Researcher: The target is an RNA pseudouridine synthase from Planctomycetota, an enzyme that converts uridine in RNA to pseudouridine; the chain here may be one domain of it. The binder is a nanobody. Both are numbered sequentially along the chains shown, so the nanobody numbers follow no antibody scheme.
Target sequence: MHEPRVLFERSGVIALAKPPGLATQAPPGIDSVERWLRGRLAPGAYLGIPHRLDRAVSGVLLMAATPRAARQLSRQFERRLVAKHYLAIVECRGDLPPSAAGAEWHDQVVKVPDEARARLADAAEGKLALTVARTLAADVPAAGRAILGLEPRTGRMHQLRLQAAARGLPIVGDRLYDPAADTDWSGPAAEAGIEPPIALHAWRIGFRDPDTGADVVAEVPLPDSWPAPARAAVS
Starting nanobody: QVQLQESGGGLVQAGGSLRLSCKASGITFSIYIMTWYRQAPGKERELVALISRAGVTDTVDSVKGRFTISRDNVQNTVYLEMNNLKPEDTAVYYCNASAPGKWLNYWGQGTQVTVSS

Structure prediction before any mutation:
């Protein structure tokens, strides 16, 4: 089933597991996490959306049940106080980052006008995209693939997808940034023009409780749709 | 065991300069991304400047051109050079260290910067 799941609700924060292929927000008449959650809230209840995951991406998503929580979470994202840890399965067409210390991926990134995509840019044109990437398992789930831990320190459009692809490590199933993408991950698209799932998972997010200031970590385990060797290699 | 110790704060007139330092111990400093944050009275803590492991820097627009972050991996120290200081720069300045795979960042105790008009 392609429904979100509520992980917990505290201090006005709603932590959710977003399934891949479901948008965070969408126009009326199109399914989204927002629409699903509003159907479970009282009529007229507040719902704030301080950050988004791409439609194709699975994992932890935070929403706000109060205006205060929305403001506090939005400020944490804007001020880069949020720790974000992603897991990806990549095609290994380039060199893998070191397993322990990782590699620093830094690029200048700009949105492509009138398209839902980004590209690398010159320093004068782009904005810094900074990610630390670590190899968690090589040749998993299969030869020629690997599992990466990706920790973005900036939030540019499609940052992880673009940066990985630029290094010869495109995320499995990512047809937008990998022209040679294998279709075995995503299967047929459910509807024309809808981006299929990719092997990128927002695994953990660290933030501060809006009321108490306590450190909170929310985690969505890898979904059962990921191959068993990949799930075992991370646990 | 991990310690981040800020220094170099103080009282300064508008238009003046200060250099903040943050000395780290108990970590492999060269693999950490180092960040300066600040917190003004009654406000939330906010990012000021970041320096990556490779020395790539990012500064917020409000201080761009006035503040410069740098690091010395031999001395395990990150610096914030603050020039043309304004009263709105008054805050406690915190050093932050973030390593690959770590959930929680390390924080210093902070150093007060006060800019008088």
């Amino acid at each position: 089933m392609h429904e979100p799941r509520v992980l917990f609700e505290r201090s006005g924060v709603i932590a959710l597991a977003k399934p891949p292929g479901l948008a965070t927000q969408a126009p009326p008449g199109i399914d989204s996490v927002e629409r699903w959650l509003r159907g479970r809230l009282a009529p007229g209840a507040y719902l704030g959306i301080p950050h988004r995951l791409d439609r194709a991406v699975s994992g932890v998503l935070l929403m706000a049940a109060t205006p205060r929580a929305a403001r506090q979470l939005s400020r944490q994202f804007e001020r880069r106080l949020v720790a974000k840890h992603y897991l990806a399965i990549v095609e290994c067409r380039g060199d893998l980052p070191p397993s322990a210390a990782g590699a620093e991926w830094h690029d200048q990134v700009v949105k492509v006008p009138d398209e839902a995509r980004a590209r690398l840019a010159d320093a004068a044109e782009g904005k810094l995209a900074l990610t630390v990437a670590r190899t968690l398992a090589a040749d998993v789930p299969a030869a020629g693939r690997a599992i990466l831990g990706l920790e973005p320190r900036t939030g540019r459009m499609h940052q992880l997808r673009l940066q990985a692809a630029a290094r010869g490590l495109p995320i499995v199933g990512d047809r937008l940034y990998d022209p040679a993408a294998d279709t075995d991950w995503s299967g047929p698209a459910a509807e024309a023009g809808i981006e299929p799932p990719i092997a990128l998972h927002a695994w953990r997010i660290g933030f501060r409780d809006p009321d108490t200031g306590a450190d909170v970590v929310a985690e969505v385990p890898l979904p059962d749709s990921w191959p068993a060797p990949a799930r075992a290699a991370v646990s | 065991q991990v310690q981040l110790q800020e220094s170099g704060g103080g009282l300064v007139q508008a238009g003046g300069s200060l250099r903040l330092s943050c000395k780290a111990s108990g970590i492999t400093f060269s693999i950490y991304i180092m960040t300066w944050y600040r917190q003004a009275p009654g406000k939330e803590r906010e990012l000021v400047a970041l320096i990556s492991r490779a020395g790539v820097t990012d500064t917020v627009d409000s201080v761009k051109g006035r503040f410069t972050i740098s690091r010395d991996n031999v001395q395990n120290t990150v610096y914030l050079e603050m020039n043309n200081l304004k009263p709105e720069d008054t805050a406690v300045y915190y050093c932050n260290a973030s390593a690959p795979g770590k959930w929680l960042n390390y924080w210093g105790q902070g150093t007060q910067v006060t800019v008088s008009s």
What does the site look like, and how does the starting design sit on it?

Modeller: The site is mostly a strand surface. Target Leu128, Leu130 and Val132 offer a greasy strip, with Glu104 and His106 beside it and arginines around it: Arg79, Arg80, Arg134, Arg153 and Arg204. In the starting model, binder Ile33 in CDR1 lies against target Arg153. In CDR2, Ser52 hydrogen-bonds to Glu104, Val56 covers His106 and Leu128, and Asp58 forms a salt bridge with Arg80. In CDR3, Trp103 covers His85, Arg204 and Val217. The structures are computed, and every verdict here comes from predicted interface scores, not measured affinities. Whether any of these designs really binds is unknown.

Researcher: The starting design is the first template, then. Begin in CDR3, with Pro100→Phe.

Modeller: This substitution is predicted to be tolerated, scoring level with the template, which stays as it is. Pro100 rests on target Ala101 and Val132; Phe100 keeps Val132 but swaps Ala101 for Glu151. The larger aromatic ring probably gains about as much as it gives up. Elsewhere, binder Glu44 loses its hydrogen bond to Gln72.

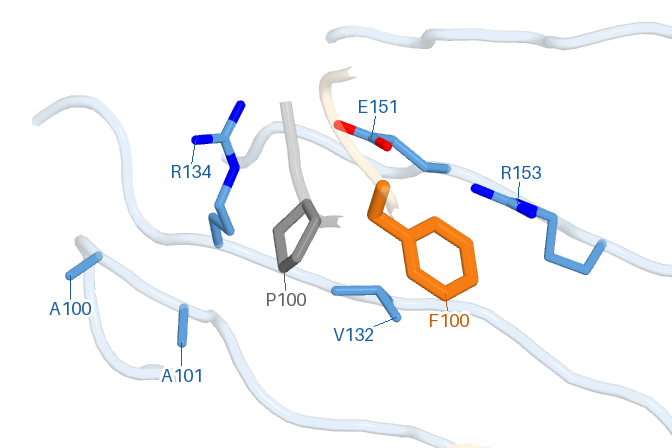
Pro100→Phe beside target Ala101, Val132 and Glu151, with the old side chain in gray, the new one in orange and the target's residues in blue. Throughout, dashed lines are the polar contacts of just the one model drawn; the text follows the consensus of the predictions, so the two can differ.

Researcher: Now CDR2, against the same template: Val56→Pro.

Modeller: It is predicted to be severely damaging, so the template stands. Val56 covers target His106 and Leu128, a good match for a greasy side chain. With Pro56, the model no longer settles on a reliable bound arrangement. Proline's ring stiffens the backbone, which may be what this part of CDR2 cannot absorb.

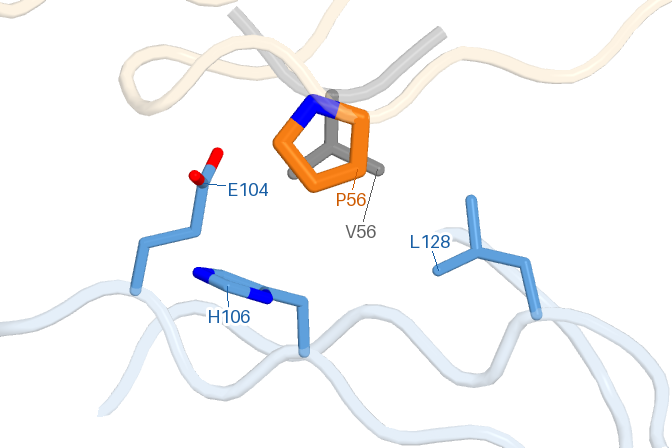
Val56→Pro near target Glu104, His106 and Leu128.

Researcher: A few residues earlier in the same loop, Ser52→Lys puts a positive charge near an acid. What happens?

Modeller: The candidate falls far behind in the prediction, and the template is kept. Ser52 hydrogen-bonds to target Glu104 and touches Leu130. Opposite charges might suggest that Lys52 would suit Glu104, yet no dependable pose emerges. The likeliest reason is size: lysine is much longer than serine.

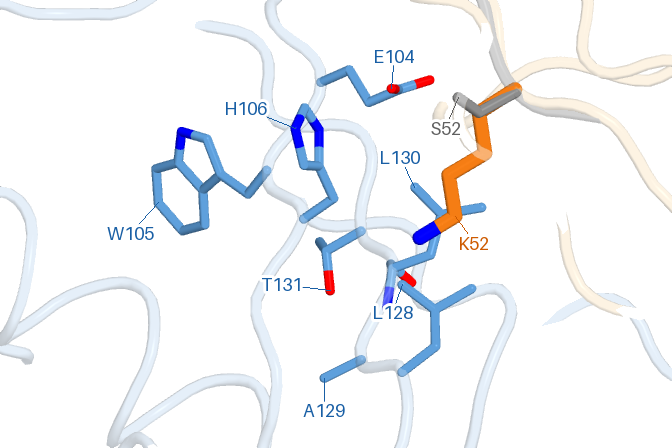
Ser52→Lys, laid onto the earlier design's pose, near target Glu104, His106, Leu128 and Leu130.

Researcher: And in CDR1, Ile33→Val, which trims a single carbon?

Modeller: Small as it is, this substitution is expected to give a much weaker binder. The template remains unchanged. Ile33 lies against target Arg153, and with Val33 the bound arrangement becomes uncertain. A shorter side chain may fill the space less well, though that one contact hardly accounts for so large a drop.

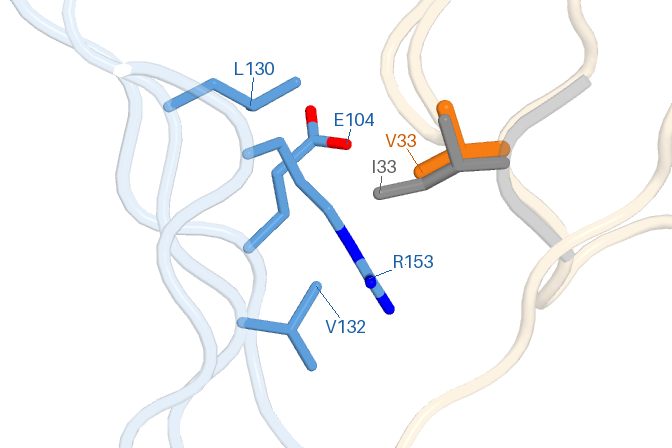
Ile33→Val near target Glu104, Leu130, Val132 and Arg153.

Researcher: Back to CDR3 for Leu104→Phe.

Modeller: This candidate scores above the template and replaces it. Leu104 only grazes target Asp215, whereas Phe104 sits against both Asp215 and Val217. The broader aromatic side chain plausibly covers more of this edge of the site, with Val217 supplying a greasy partner.

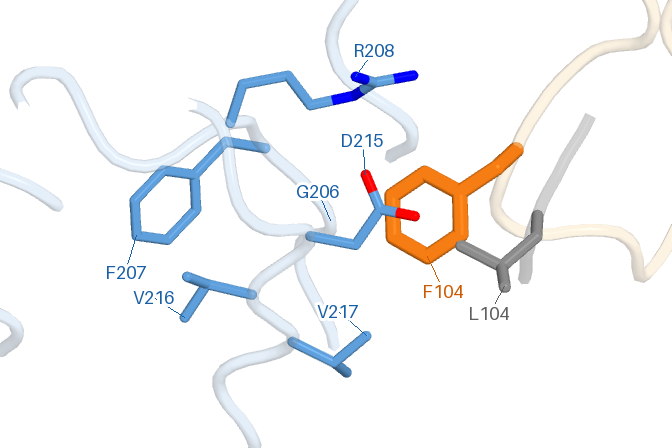
Leu104→Phe near target Gly206, Phe207, Asp215 and Val217.

Researcher: With Phe104 now in the template, return to position 52. Asn is polar and much smaller than Lys, so how does Ser52→Asn do?

Modeller: It is predicted to be badly damaging, and the template with Ser52 and Phe104 carries on. Serine's hydrogen bond to target Glu104 and its contact with Leu130 are the interactions at stake, and the model finds no trustworthy pose with Asn52. Asparagine could also hydrogen-bond, so polarity is not the obvious problem. Its extra size may be, as with lysine.

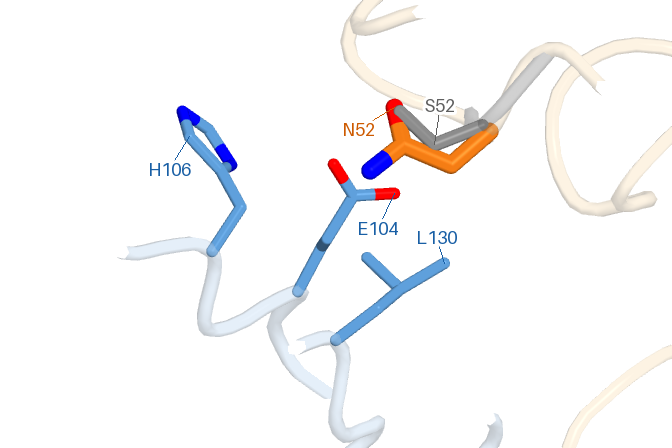
Ser52→Asn, laid onto the earlier design's pose, near target Glu104, His106 and Leu130.

Researcher: The next candidate makes three substitutions at once: Ser52→Asn again, with Pro100→Ala and Trp103→Ile in CDR3. Where does that land?

Modeller: It comes out far ahead in the prediction and becomes the new template. The nanobody shifts on the target. Asn52 now hydrogen-bonds to Glu104 and rests against it. Ala100 touches Arg134, where Pro100 touched Val132. Ile103 gives up Trp103's contacts with Ala83 and Ile205 but keeps His85, Arg204, Gly206 and Val217. Ile33 moves from Arg153 to Glu104, Glu44 reaches Glu78, and Tyr37 trades Leu81 and the Arg79 backbone for a hydrogen bond to the Arg153 backbone. Smaller CDR3 side chains may permit the shift, but the three arrive together, so none can be credited alone. Asn52 by itself fails in the previous pose.

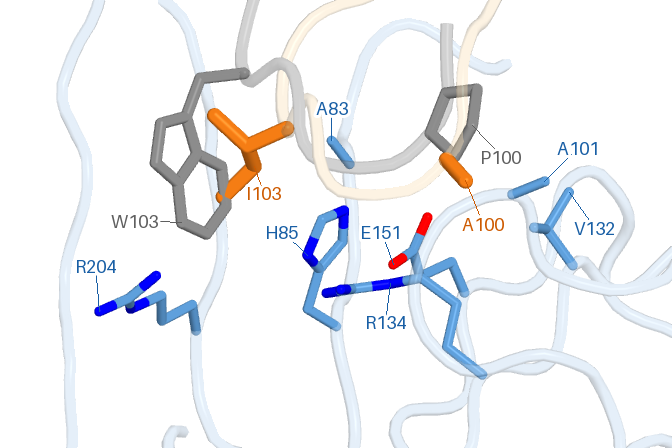
Trp103→Ile and Pro100→Ala near target His85, Val132, Arg134, Glu151 and Arg204.

Researcher: From that triple-substituted template, try Lys102→Gln, which removes a positive charge from CDR3.

Modeller: The substitution is predicted to be strongly damaging, leaving the template in place. Lys102 just grazes target His85, and with Gln102 the pose cannot be trusted. Losing the charge may matter, but so slight a contact does not explain the size of the fall.

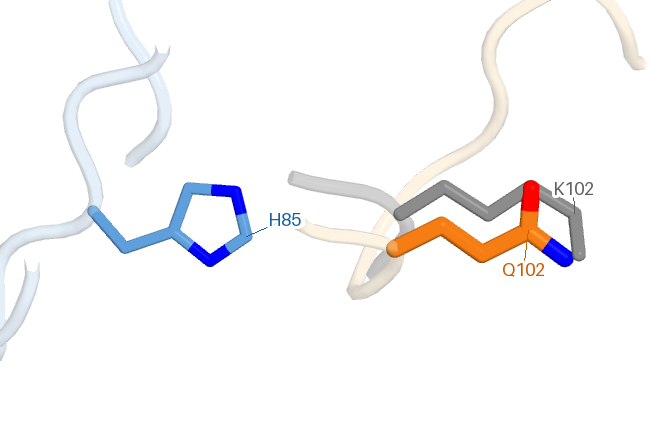
Lys102→Gln near target His85.

Researcher: Another group of three: Arg53→Gln in CDR2, with Ser98→Gln and Phe104→Leu in CDR3.

Modeller: Together they score far below the template, which is retained. Arg53 has a salt bridge with target Glu104 and a hydrogen bond to the Ala101 backbone. Ser98 hydrogen-bonds to Arg153, and Phe104 covers Gly206, Asp215 and Val217. None of the three replacements is placed with confidence. Losing arginine's charge and phenylalanine's ring could both hurt, but this candidate cannot divide the blame.

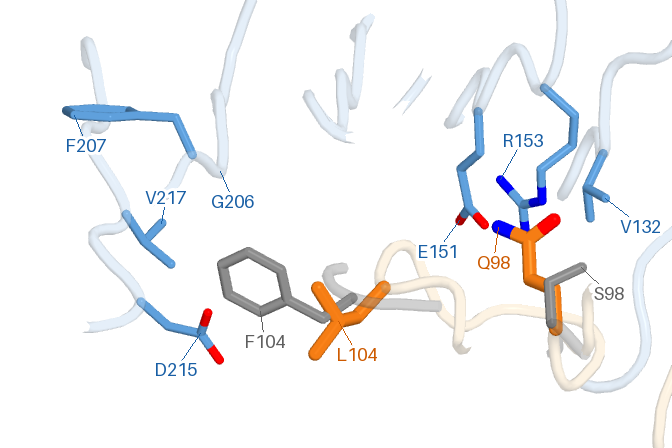
Phe104→Leu and Ser98→Gln, laid onto the earlier design's pose, near target Arg153, Gly206, Asp215 and Val217.

Researcher: What about Asn105→Glu in CDR3, which places an acid near target Arg153?

Modeller: It is expected to be a much weaker binder, so nothing is carried forward. Asn105 makes only a marginal contact with Arg153. The opposite charge looks inviting on paper, yet Glu105 leaves the model without a convincing complex. The contacts do not show why.

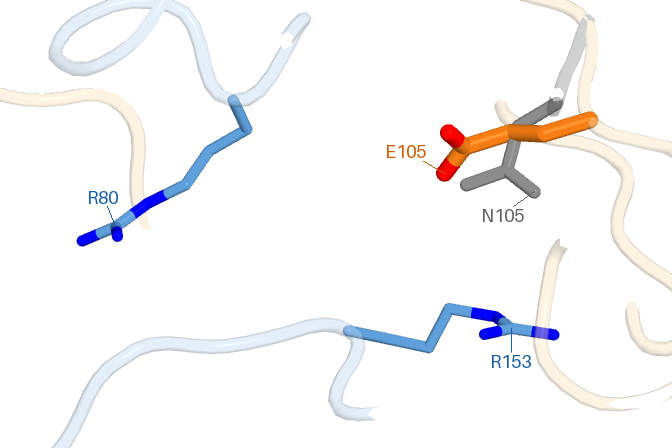
Asn105→Glu, laid onto the earlier design's pose, near target Arg80 and Arg153.

Researcher: The same idea applies at position 100, where the template's Ala sits by target Arg134. Does Ala100→Glu work?

Modeller: No; this candidate ranks far behind in the prediction, and Ala100 stays. Alanine rests lightly against Arg134. Glu100 could in principle attract that arginine, but no firm pose results. Any gain from opposite charges evidently does not carry the design, and the contacts leave the cause open.

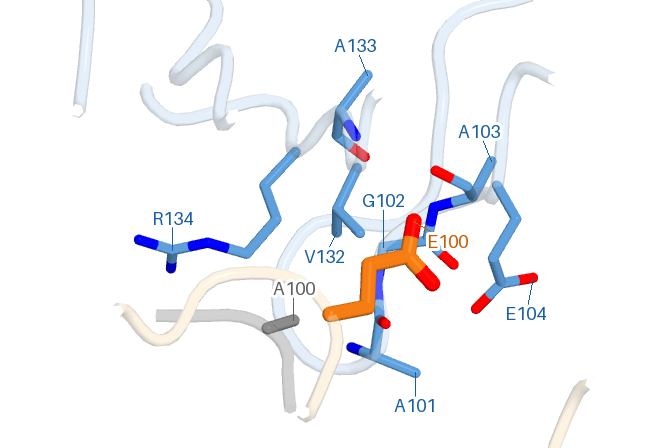
Ala100→Glu, laid onto the earlier design's pose, near target Glu104, Val132 and Arg134.

Researcher: Now CDR1 again, with Thr35→Arg.

Modeller: This one is predicted to be heavily damaging, and the template holds. Thr35 lies at the fringe of target Leu130, hardly in contact. Arg35 brings length and a positive charge towards a nonpolar leucine, a poor match that may be why the modelled binding mode is lost.

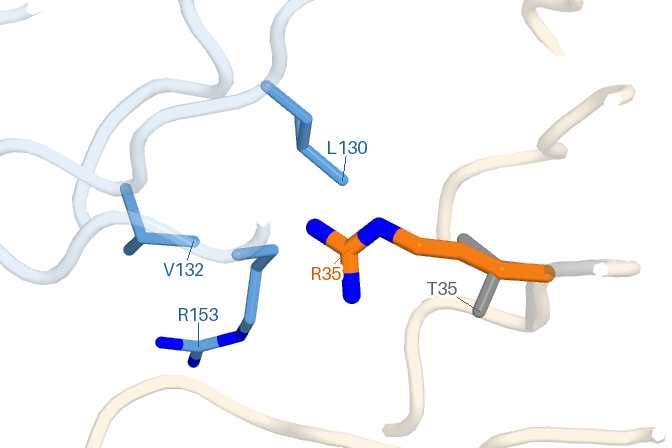
Thr35→Arg, laid onto the earlier design's pose, near target Leu130, Val132 and Arg153.

Researcher: Position 100 once more, with a far gentler change: Ala100→Ser.

Modeller: Even this scores far below the template, so alanine remains. Here the pose survives, and Ser100 keeps the contact with target Arg134 and adds a hydrogen bond to it. Judged by contacts alone, it should look at least as good. They don't explain the result, a useful warning that an extra hydrogen bond does not guarantee a better prediction.

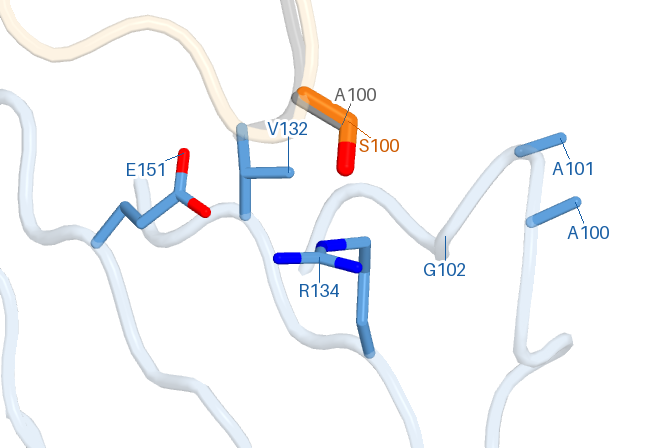
Ala100→Ser near target Ala101, Val132, Arg134 and Glu151.

Researcher: Position 33 again, this time with Ile33→Leu, a side chain of the same size but different shape.

Modeller: The candidate is expected to be a stronger binder, and it becomes the template. Ile33 and Leu33 both lie against target Glu104, while binder Ser98 loses its packing against Arg153. The listed contacts therefore do not show where the gain arises; leucine's different shape may simply fit better.

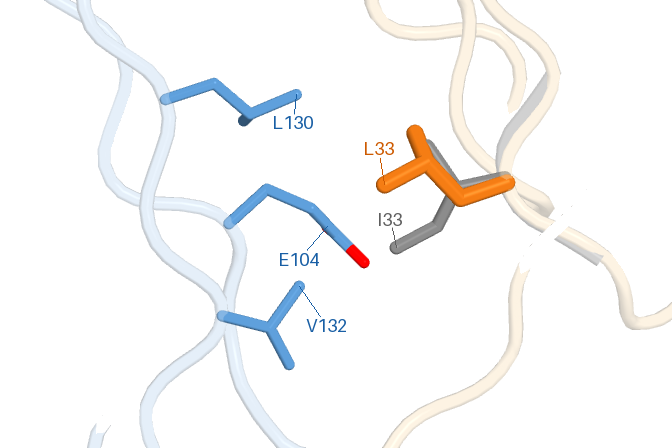
Ile33→Leu near target Glu104, Leu130 and Val132.

Researcher: With Leu33 in the template, consider Arg53→Ile in CDR2.

Modeller: It is predicted to be tolerated, with no meaningful difference in score, so the template keeps Arg53. In this template's model, Arg53 merely brushes target Ala101, and Ile53 has no lasting contact with the target. Little is lost, probably because little was there.

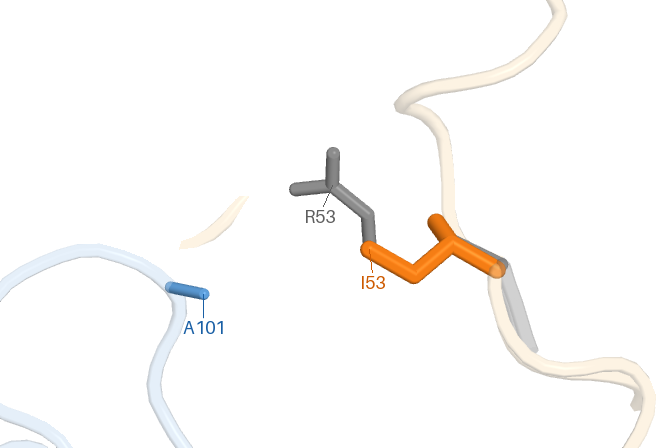
Arg53→Ile near target Ala101.

Researcher: One more group in CDR3: Ala100→Trp, Lys102→Thr and Asn105→Tyr.

Modeller: The combination is predicted to be severely damaging, and the template is unchanged. Trp100 touches target Val132, Arg134, Gly149 and Glu151, far more than Ala100 does. Thr102 preserves the backbone hydrogen bond to His85, and Tyr105 reaches Ala83 and Arg153. Meanwhile, binder Val60 loses Lys127 and Asp61 loses Gly126. The added bulk may disturb the fit at CDR2's edge, but the three changes cannot be separated.

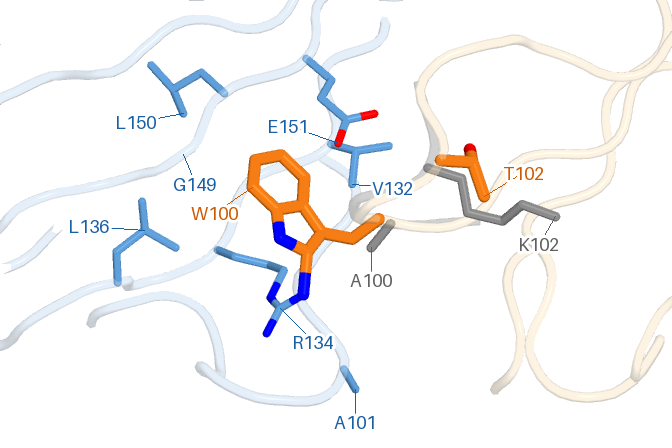
Ala100→Trp and Lys102→Thr near target Val132, Arg134, Gly149 and Glu151.

Researcher: Which design stands as the overall best, and how does it differ from the start?

Modeller: It is the template with Leu33, and it is predicted to be far better than the starting design. It carries Ile33→Leu, Ser52→Asn, Pro100→Ala, Trp103→Ile and Leu104→Phe.
Final nanobody: QVQLQESGGGLVQAGGSLRLSCKASGITFSIYLMTWYRQAPGKERELVALINRAGVTDTVDSVKGRFTISRDNVQNTVYLEMNNLKPEDTAVYYCNASAAGKIFNYWGQGTQVTVSS

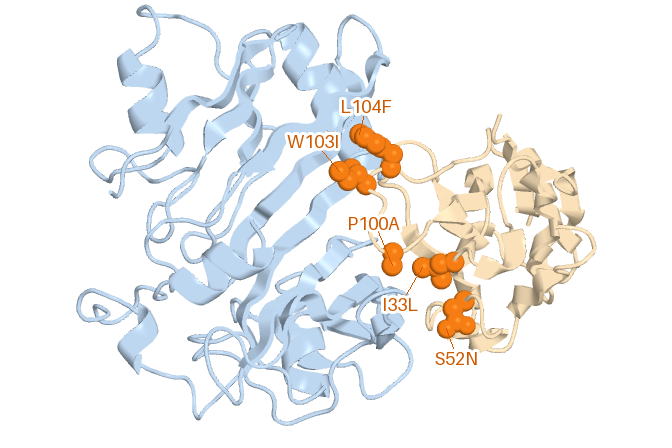
The whole final complex, with the target in pale blue, the binder in pale orange and the side chains that differ from the start as orange spheres.

Researcher: So what does this target want from a binder?

Modeller: The predictions favor a greasy core with well-placed polar contacts around it. Binder Leu47 and Leu50 cover target Leu128 and Leu130, and Val60 adds to Leu128. Position 33 favors a full-sized aliphatic: valine does badly in the first template, and leucine edges past isoleucine in a later one. Position 104 favors phenylalanine against Asp215 and Val217. Isoleucine at 103 suits His85, Arg204 and Val217, though it is tested only as part of a group.

Around that core, Asn52 and Asp58 hydrogen-bond to Glu104 and His106, Ser98 to Arg153, and Glu44 pairs its charge with Arg80. The backbones of Arg45, Thr59, Asp61, Gly101 and Lys102 add hydrogen bonds, so loop shape matters too.

As for what to avoid, the predictions disfavor proline at 56, arginine at 35, glutamine at 102 and glutamate at 105. At 52, lysine and asparagine both fail in the original pose; asparagine succeeds only alongside the changes at 100 and 103. In the shifted pose, position 100 favors alanine over serine or glutamate, and tryptophan fails there in a group. Position 53 tolerates isoleucine, so it is a freer place to explore. Above all, more contacts or an opposite charge do not ensure a better prediction here; keeping the whole pose intact appears to matter more.